Our target is the bacterial 50S ribosomal protein L16: MKTAEKEWTYEEYLKLDDDKRYEIIGGRLVVAPAPRPRHQRVSRNLEFALWNYVRNEKIGEVFYAPIDVVLGDKFVFQPDIVFVSREREEIIDEDRAIFGTPDLVVEVVSPSTLGRDTLEKKEAYEKFGVKEFWLVYPEMKCVEVLALNEQGKYEIYDEGCIEEGKGEVRSEVIEGFKVRLEEIF

Our starting binder is a 92-residue minibinder: GVTLADLLEIMKIMAKKLLEIYPDVPADEMKLLPQDEDFIKDFAKVYDEVVKDYAKENGLSEDDIRKLFKEQFTDKQLRRNVIVLMPGFANQ

The predicted pose of the binder on its target:
């Protein structure tokens, strides 16, 4: 055990009396910084497209940060966007948080969160079985849609960049959902 | 063994070195670099150099580092991740 470094749990995090938002990644408490307008615009646009589809098809719930997603007592995340299928809505505690593994998670990447999003969170989402993971790159105007393979590892299901001429990306876990990159960026 | 923290550190070192080669590319043009043939060649050289040096300095296996990178990223994904880091080192 690392005797010099405290490992945090969700219950301990809830006792903090400050104005900051946090994530817990393998027991390490990290600050969740406020997004810049560019990142927030991208997240908002994608969330709108996703919620519009999910609501009209009546297939689940969509949430967006700030929100706690508790995968385990040492694994607490604030994904930019979360989809929970109707079959799994029991993980939503309306008055507290999402306690369990969402079906789809979106992270909008920035330089300051790169390692967290593309390495640490990706590893955790694989571990806990998040079926689909979107990585959105605002500056490069790219989207990577990752889906779990039979070995429980992410593989690219779809991807696109405006500058490469790909006009849309699609979800595997949300049948029929696709979004034009111009609607996101 | 080789950890995800090692991969992030290697990517940061690569971003610094690539910025030395491409010091004046505007941020809005960096989105074109992942498919630029000259950048792909320079990236491959920097990758080989940094992995070799990092492995030696830290008592790690080059093969293990390369294997973990391949588990985490396609070649294009790795280029995107490193490019994301490049602007943070400008004017240093």
């Amino acid at each position: 055990m690392k005797t010099a470094e405290k490992e945090w749990t969700y219950e301990e995090y809830l006792k903090l009396d400050d104005d900051k938002r946090y994530e817990i990644i393998g027991g390490r408490l990290v600050v969740a910084p406020a997004p810049r307008p560019r990142h927030q615009r991208v997240s908002r646009n994608l969330e709108f497209a996703l919620w519009n589809y999910v609501r009209n098809e009546k297939i689940g719930e969509v949430f967006y940060a700030p929100i706690d997603v508790v995968l385990g007592d040492k694994f607490v995340f604030q994904p930019d966007i979360v989809f929970v299928s109707r079959e799994r809505e029991e993980i939503i505690d309306e008055d507290r948080a999402i306690f369990g593994t969402p079906d789809l998670v979106v992270e909008v990447v920035s330089p300051s969160t790169l390692g967290r999003d593309t390495l640490e969170k990706k590893e955790a989402y694989e571990k806990f079985g998040v079926k689909e993971f979107w990585l959105v790159y605002p500056e490069m105007k790219c989207v990577e849609v990752l889906a779990l393979n039979e070995q429980g590892k992410y593989e690219i299901y779809d991807e696109g960049c405006i500058e490469e001429g790909k006009g849309e990306v699609r979800s595997e876990v949300i049948e029929g959902f696709k979004v034009r990159l111009e609607e996101i960026f | 063994g080789v950890t995800l923290a090692d991969l992030l550190e290697i990517m940061k070192i690569m971003a610094k070195k690539l910025l030395e080669i491409y010091p004046d590319v505007p941020a809005d043009e960096m989105k074109l670099l992942p498919q630029d043939e000259d950048f792909i060649k320079d990236f491959a050289k920097v990758y080989d150099e940094v992995v070799k040096d990092y492995a030696k300095e830290n008592g790690l296996s080059e093969d293990d580092i390369r294997k973990l990178f391949k588990e985490q990223f396609t070649d294009k994904q790795l280029r995107r991740n490193v490019i994301v880091l490049m602007p943070g080192f400008a004017n240093q």

The site on the target includes a helical stretch carrying L114, T118 and L119, strands bearing Y137, E144 and E159, and nearby M140, E163 and E164. Binder helix 5 reaches from L114 across the strands, helices 1 and 4 meet L119, and helix 2 lies by M140. All structures and binding effects here come from computation, not measurement.

## Design 1: L8D, Q35T

We begin with binder L8, in helix 1 against target G115, and Q35, in helix 2 against target E164. Status of the pair: predicted affinity improves, giving us a new working design.

Both new residues only graze the target, while helix 2 trades contacts, with M30 and L33 taking over from K31 and L32. That rearrangement may help, but we cannot credit either replacement alone.

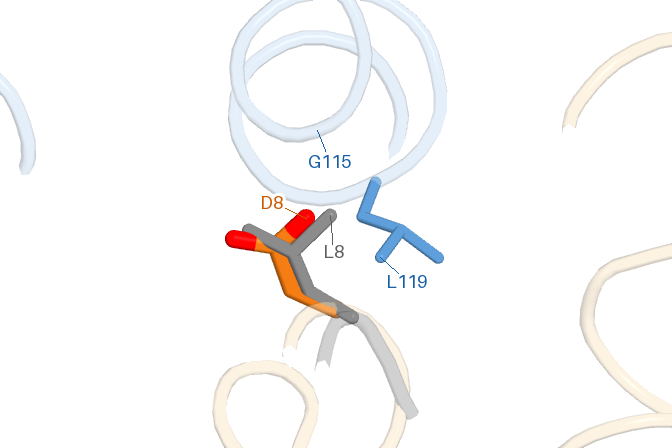
L8D near G115 and L119, with the old side chain gray, the new one orange and target residues blue. Here and below, any dashes link polar atoms that lie close in one sampled model; the text counts only contacts that most of the models share.

## Design 2: L4I, L7A, L32A

Binder L4 touches target L119 and E123, L7 also meets L119, and L32 brushes M140. The combination is predicted to be unfavorable for binding, so we drop it.

I4 keeps its partners and adds target E120, and A32 meets E163, but A7 hardly reaches L119. Lost hydrophobic cover there is a plausible cost.

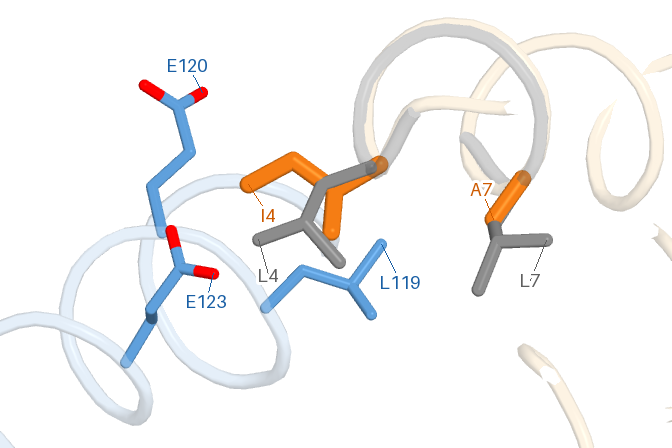
L4I and L7A with target L119, E120 and E123.

## Design 3: K76V, R80I

In helix 5, K76 forms salt bridges with target E159 and E164. R80 pairs with E144 and E159 while lying across Y137, M140 and C142. The prediction: a worse binder, which we set aside.

V76 loses touch with the target, and I80 keeps only Y137 and M140. These acidic partners probably need long, positive side chains.

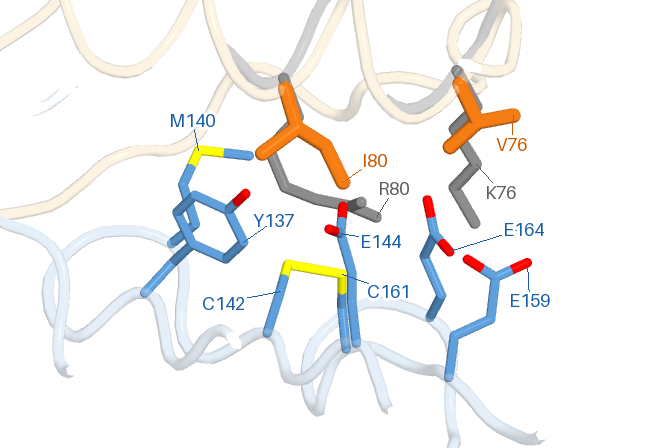
K76V and R80I with target Y137, M140, E144, E159 and E164.

## Design 4: L7K, L33Y

Binder L7 rests on target L119, and L33 on E163. Status of these replacements: computed affinity falls sharply, and we discard them.

The model cannot place this binder reliably, so we have no contacts to read. A charge beside hydrophobic L119 could be costly, but so could the bulkier tyrosine.

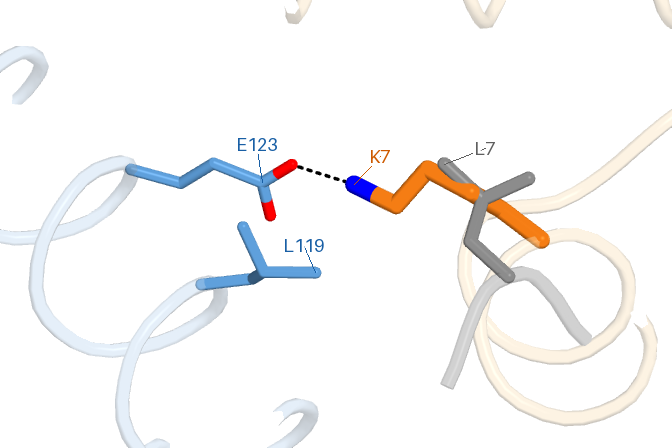
L7K with target L119 and E123.

## Design 5: F73M

Binder F73, in the loop before helix 5, covers target T118 and L119. F73M is predicted to be neutral for binding, and we keep phenylalanine.

M73 only skims L119 and K122, and binder N81 loses its hydrogen bond to T118. New contacts, including binder M11 with target L114, may compensate.

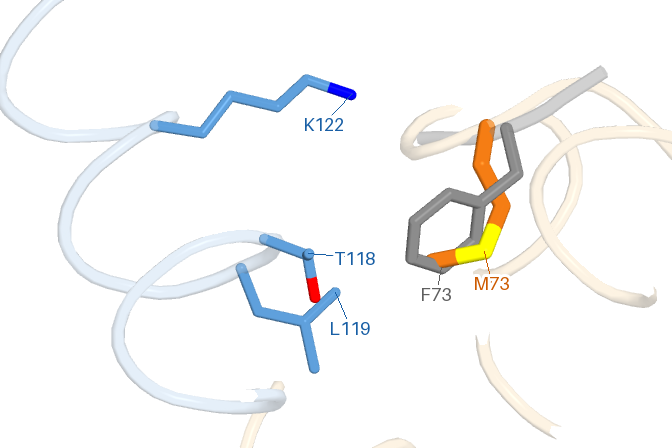
F73M with target T118, L119 and K122.

## Design 6: D8L, E37K

Binder D8, which grazes target G115 and L119, returns to leucine, while E37 in helix 3 has no lasting partner on the target. The prediction: essentially no change in binding, so D8 and E37 stay.

L8 settles against G115 again, and K37 stays clear. Aspartate at position 8 therefore seems dispensable, although the second replacement clouds that comparison.

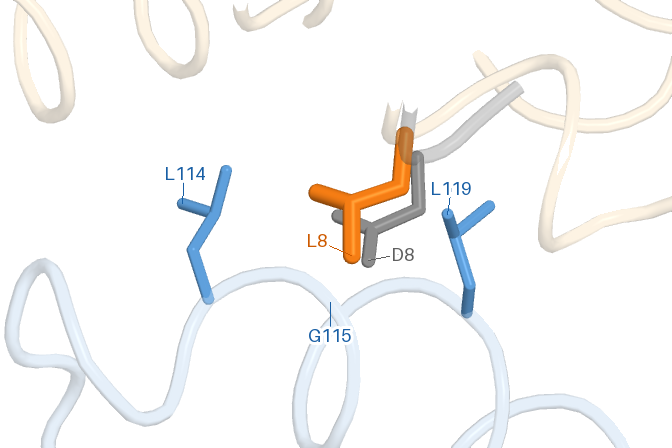
D8L with target L114, G115 and L119.

## Design 7: L85Y

Binder L85, in helix 5, leans on target L114. Status of L85Y: predicted affinity holds about level, and we keep leucine.

Tyrosine preserves that contact and hydrogen-bonds to the backbone of target G115. The bond may merely repay the water it displaces.

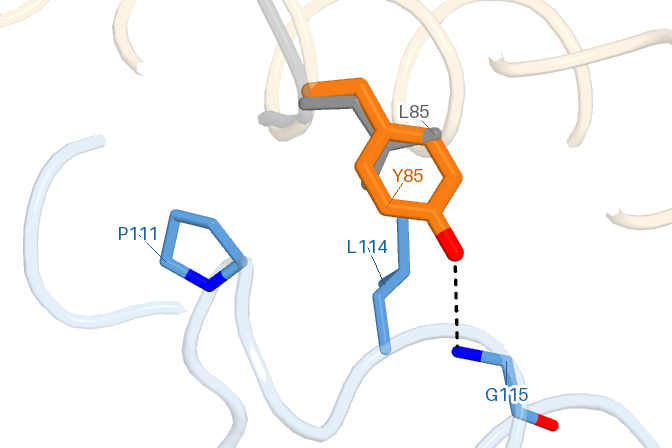
L85Y with target P111, L114 and G115.

## Design 8: P87I

Further along helix 5, P87 makes no persistent contact with the target. P87I is predicted to be favorable for binding, and it joins the working design.

I87 lies against target E139, while binder M30 lets go of E139 and M140, and N81 loses a hydrogen bond to Y137. The new contact may explain the gain, as may removing a proline, which lacks the backbone hydrogen a helix uses.

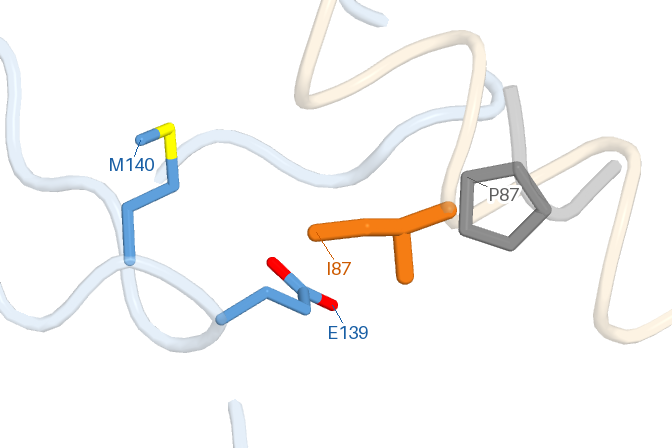
P87I with target E139 and M140.

## Design 9: N81I, V84W

Binder N81 touches target L114 and hydrogen-bonds to T118, and V84 nestles among P111, L114, Y137 and M140. The prediction: a much worse binder, which we leave behind.

I81 cannot make the hydrogen bond. W84 reaches further, to target V109 and S110, but binder L7 and M11 come off L119. Perhaps the large ring displaces the binder, though the lost bond may also matter.

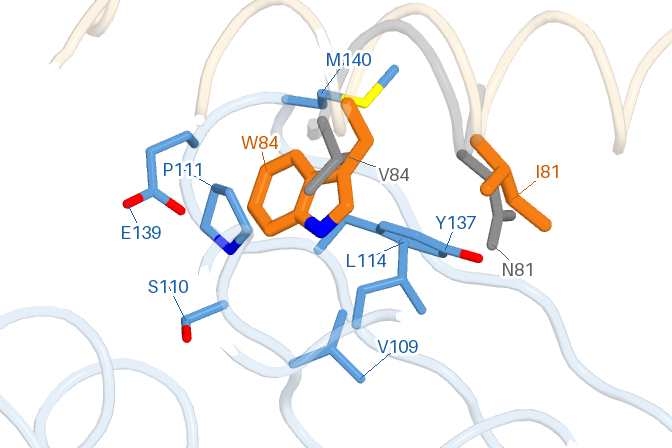
N81I and V84W with target P111, L114, Y137 and M140.

## Design 10: I13L, L85Y

Binder I13, in helix 1, sits outside the interface, and L85 meets target L114. Status of the pair: expected affinity is roughly unchanged, and neither is kept.

L13 also stays away, and Y85 again bonds to the target's G115 backbone. A conservative swap outside the interface apparently adds little.

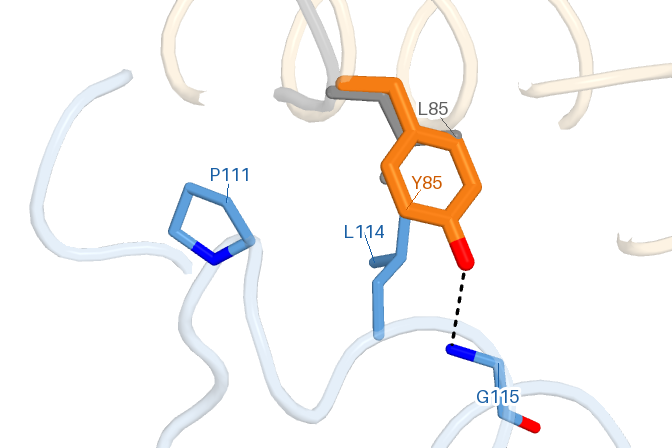
L85Y with target P111, L114 and G115.

## Design 11: Q72R, F73Y, N81K

Binder Q72, in helix 4, touches target L119 and makes a backbone hydrogen bond with K122. F73 and N81 both engage T118. This set is predicted to be strongly unfavorable for binding, so the working design stands.

R72 gains a salt bridge with target E123, and K81 a hydrogen bond to Y137. Yet Y73 and K81 both leave T118, and R72, L7 and M11 all miss L119. The new polar links seem a poor trade for that close fit.

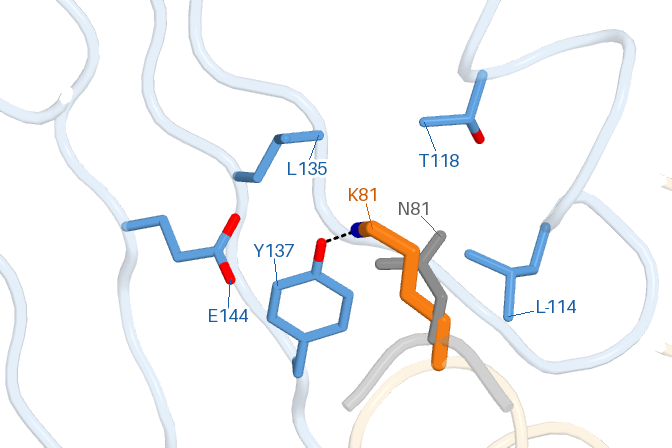
N81K with target L114, T118, Y137 and E144.

## Design 12: K31N, K67A

Neither K31 in binder helix 2 nor K67 in helix 4 holds on to the target in the working design. The prediction: no real change in binding, so both lysines remain.

N31 reaches target M140, binder L32 meets E163, and binder E71 pairs with target K153, while A67 stays clear. These contacts do not explain the flat result.

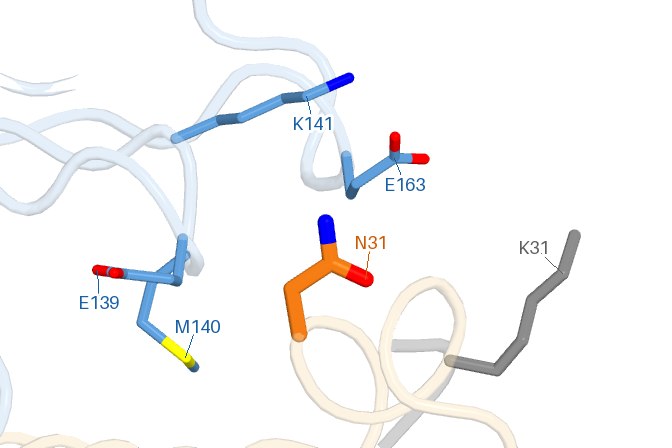
K31N with target E139, M140 and E163, the old binder overlaid on the new pose.

## Design 13: I13L, K31N, L85Y

Of these binder positions, only L85 engages the target, at L114. Status of the combination: modelled affinity is about the same, and we do not adopt it.

Y85 repeats its bond to target G115, but neither L13 nor N31 makes contact. Asparagine's reach to M140 appears to depend on context.

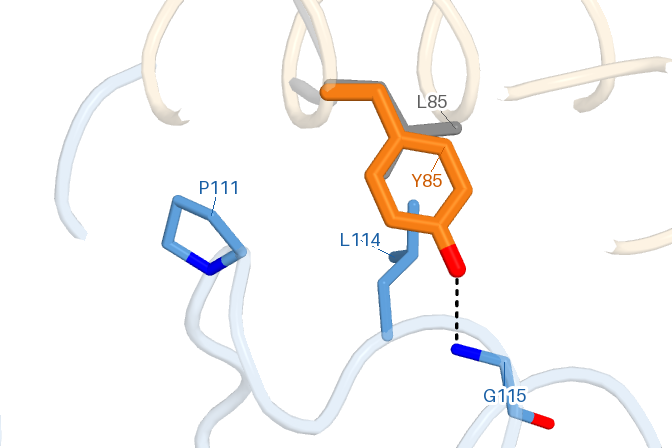
L85Y with target P111, L114 and G115.

## Design 14: F73W, T74I, Q77Y

Binder F73 covers target T118 and L119, and T74 brushes I156. Q77, in helix 5, touches I156 and hydrogen-bonds to E144. Together the replacements are predicted to be highly unfavorable for binding, and we drop them.

W73 loses T118, I74 loses contact, and Y77 gives up E144 while meeting E159. Binder L7 and M11 again leave L119, suggesting that the larger rings disturb how the binder sits.

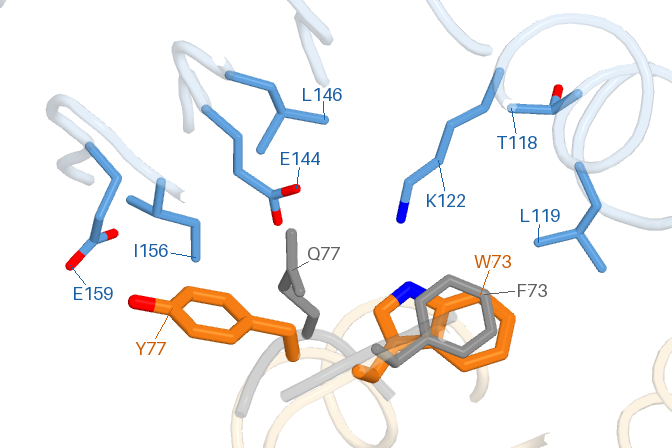
F73W and Q77Y with target T118, L119, E144, I156 and E159.

## Design 15: L85Y

We revisit L85, against target L114, on its own, now with I87 present. The prediction: little change in binding, so leucine stays.

Tyrosine once more holds L114 and bonds to the G115 backbone. This position seems to accept either side chain.

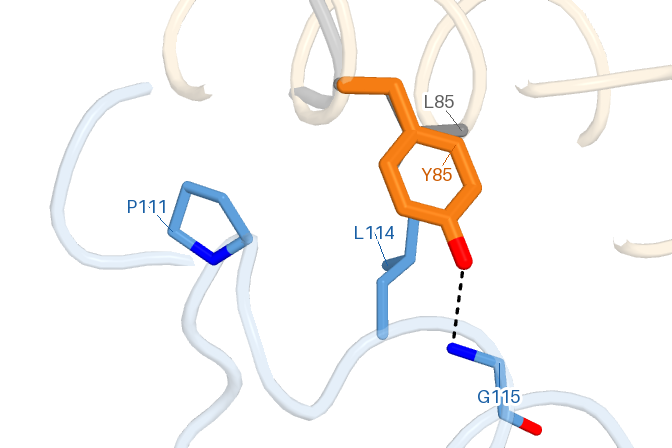
L85Y with target P111, L114 and G115.

## Design 16: K31N, P34A, K41A

Binder P34, in helix 2, grazes target M140 and E164, while K31 and helix 3's K41 have no stable target partner. Status of this set: predicted affinity rises, and all three enter the working design.

N31 meets M140, A34 skims it, and A41 stays clear. Binder L32 and T35 gain E163 and E164, though K76 loses its bridge to E159. Since earlier designs with K31N were neutral, the alanines probably contribute, perhaps by letting helix 2 settle, but we cannot separate them.

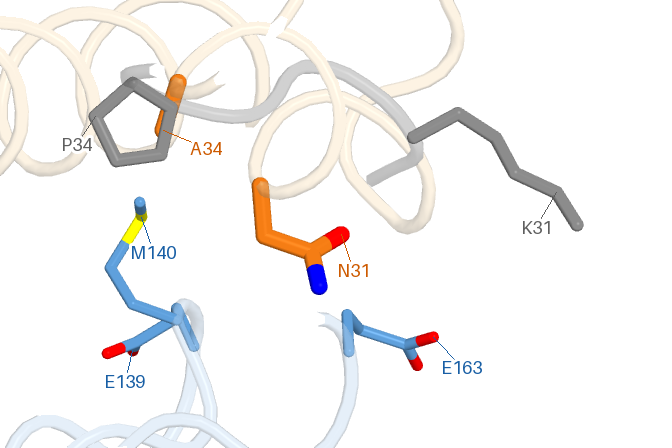
K31N and P34A with target E139, M140 and E163, the old binder overlaid on the new pose.

## Design 17: L4I

Binder L4 touches target L119 and E123. Alone, L4I is predicted to be neutral for binding, and we keep leucine.

I4 holds L119 and trades E123 for E120. This tolerance suggests that the loss in design 2 comes from L7A, L32A or both.

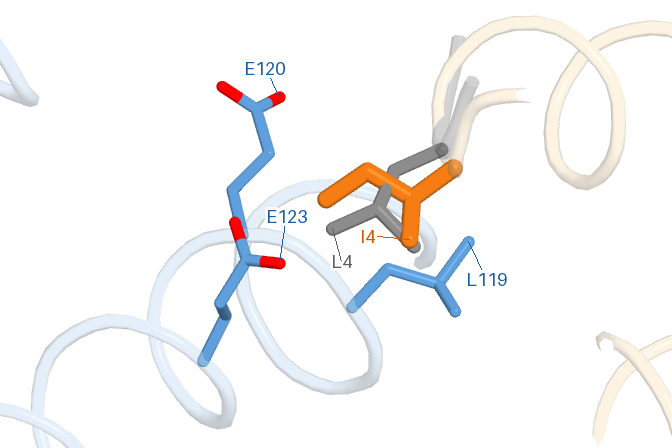
L4I with target L119, E120 and E123.

## What this target wants

The best overall is design 16, carrying L8D, K31N, P34A, Q35T, K41A and P87I: GVTLADLDEIMKIMAKKLLEIYPDVPADEMNLLATDEDFIADFAKVYDEVVKDYAKENGLSEDDIRKLFKEQFTDKQLRRNVIVLMIGFANQ

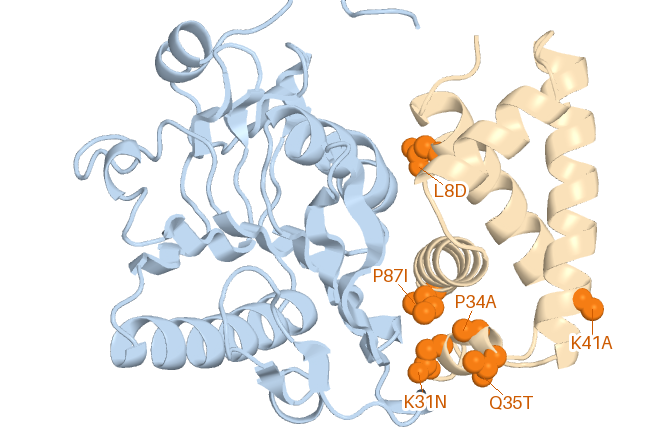
The final complex, with the target pale blue, the binder pale orange and side chains changed from the start as orange spheres.

This design is predicted to bind far better than the start, with a confidently modelled interface. Its gains come from changes around a preserved center.

The predictions favor hydrophobic cover for target L119: leucine or isoleucine at binder position 4, leucine at 7, and phenylalanine or methionine at 73, with Q72 alongside. In helix 5 they favor positive K76 and R80 facing the target's glutamates, polar Q77 and N81 for E144 and T118, and compact V84 near P111 and L114. Position 85 takes leucine or tyrosine, and isoleucine beats proline at 87. In helix 2, the favored combination is N31, L32, A34 and T35, along target M140, E163 and E164.

The predictions argue against removing the charges at 76 and 80 together, shrinking or charging position 7, and crowding 73, 77 or 84 with larger rings, although each warning rests on combined replacements. An extra hydrogen bond or salt bridge does not ensure better predicted binding, least of all when L119 loses its cover.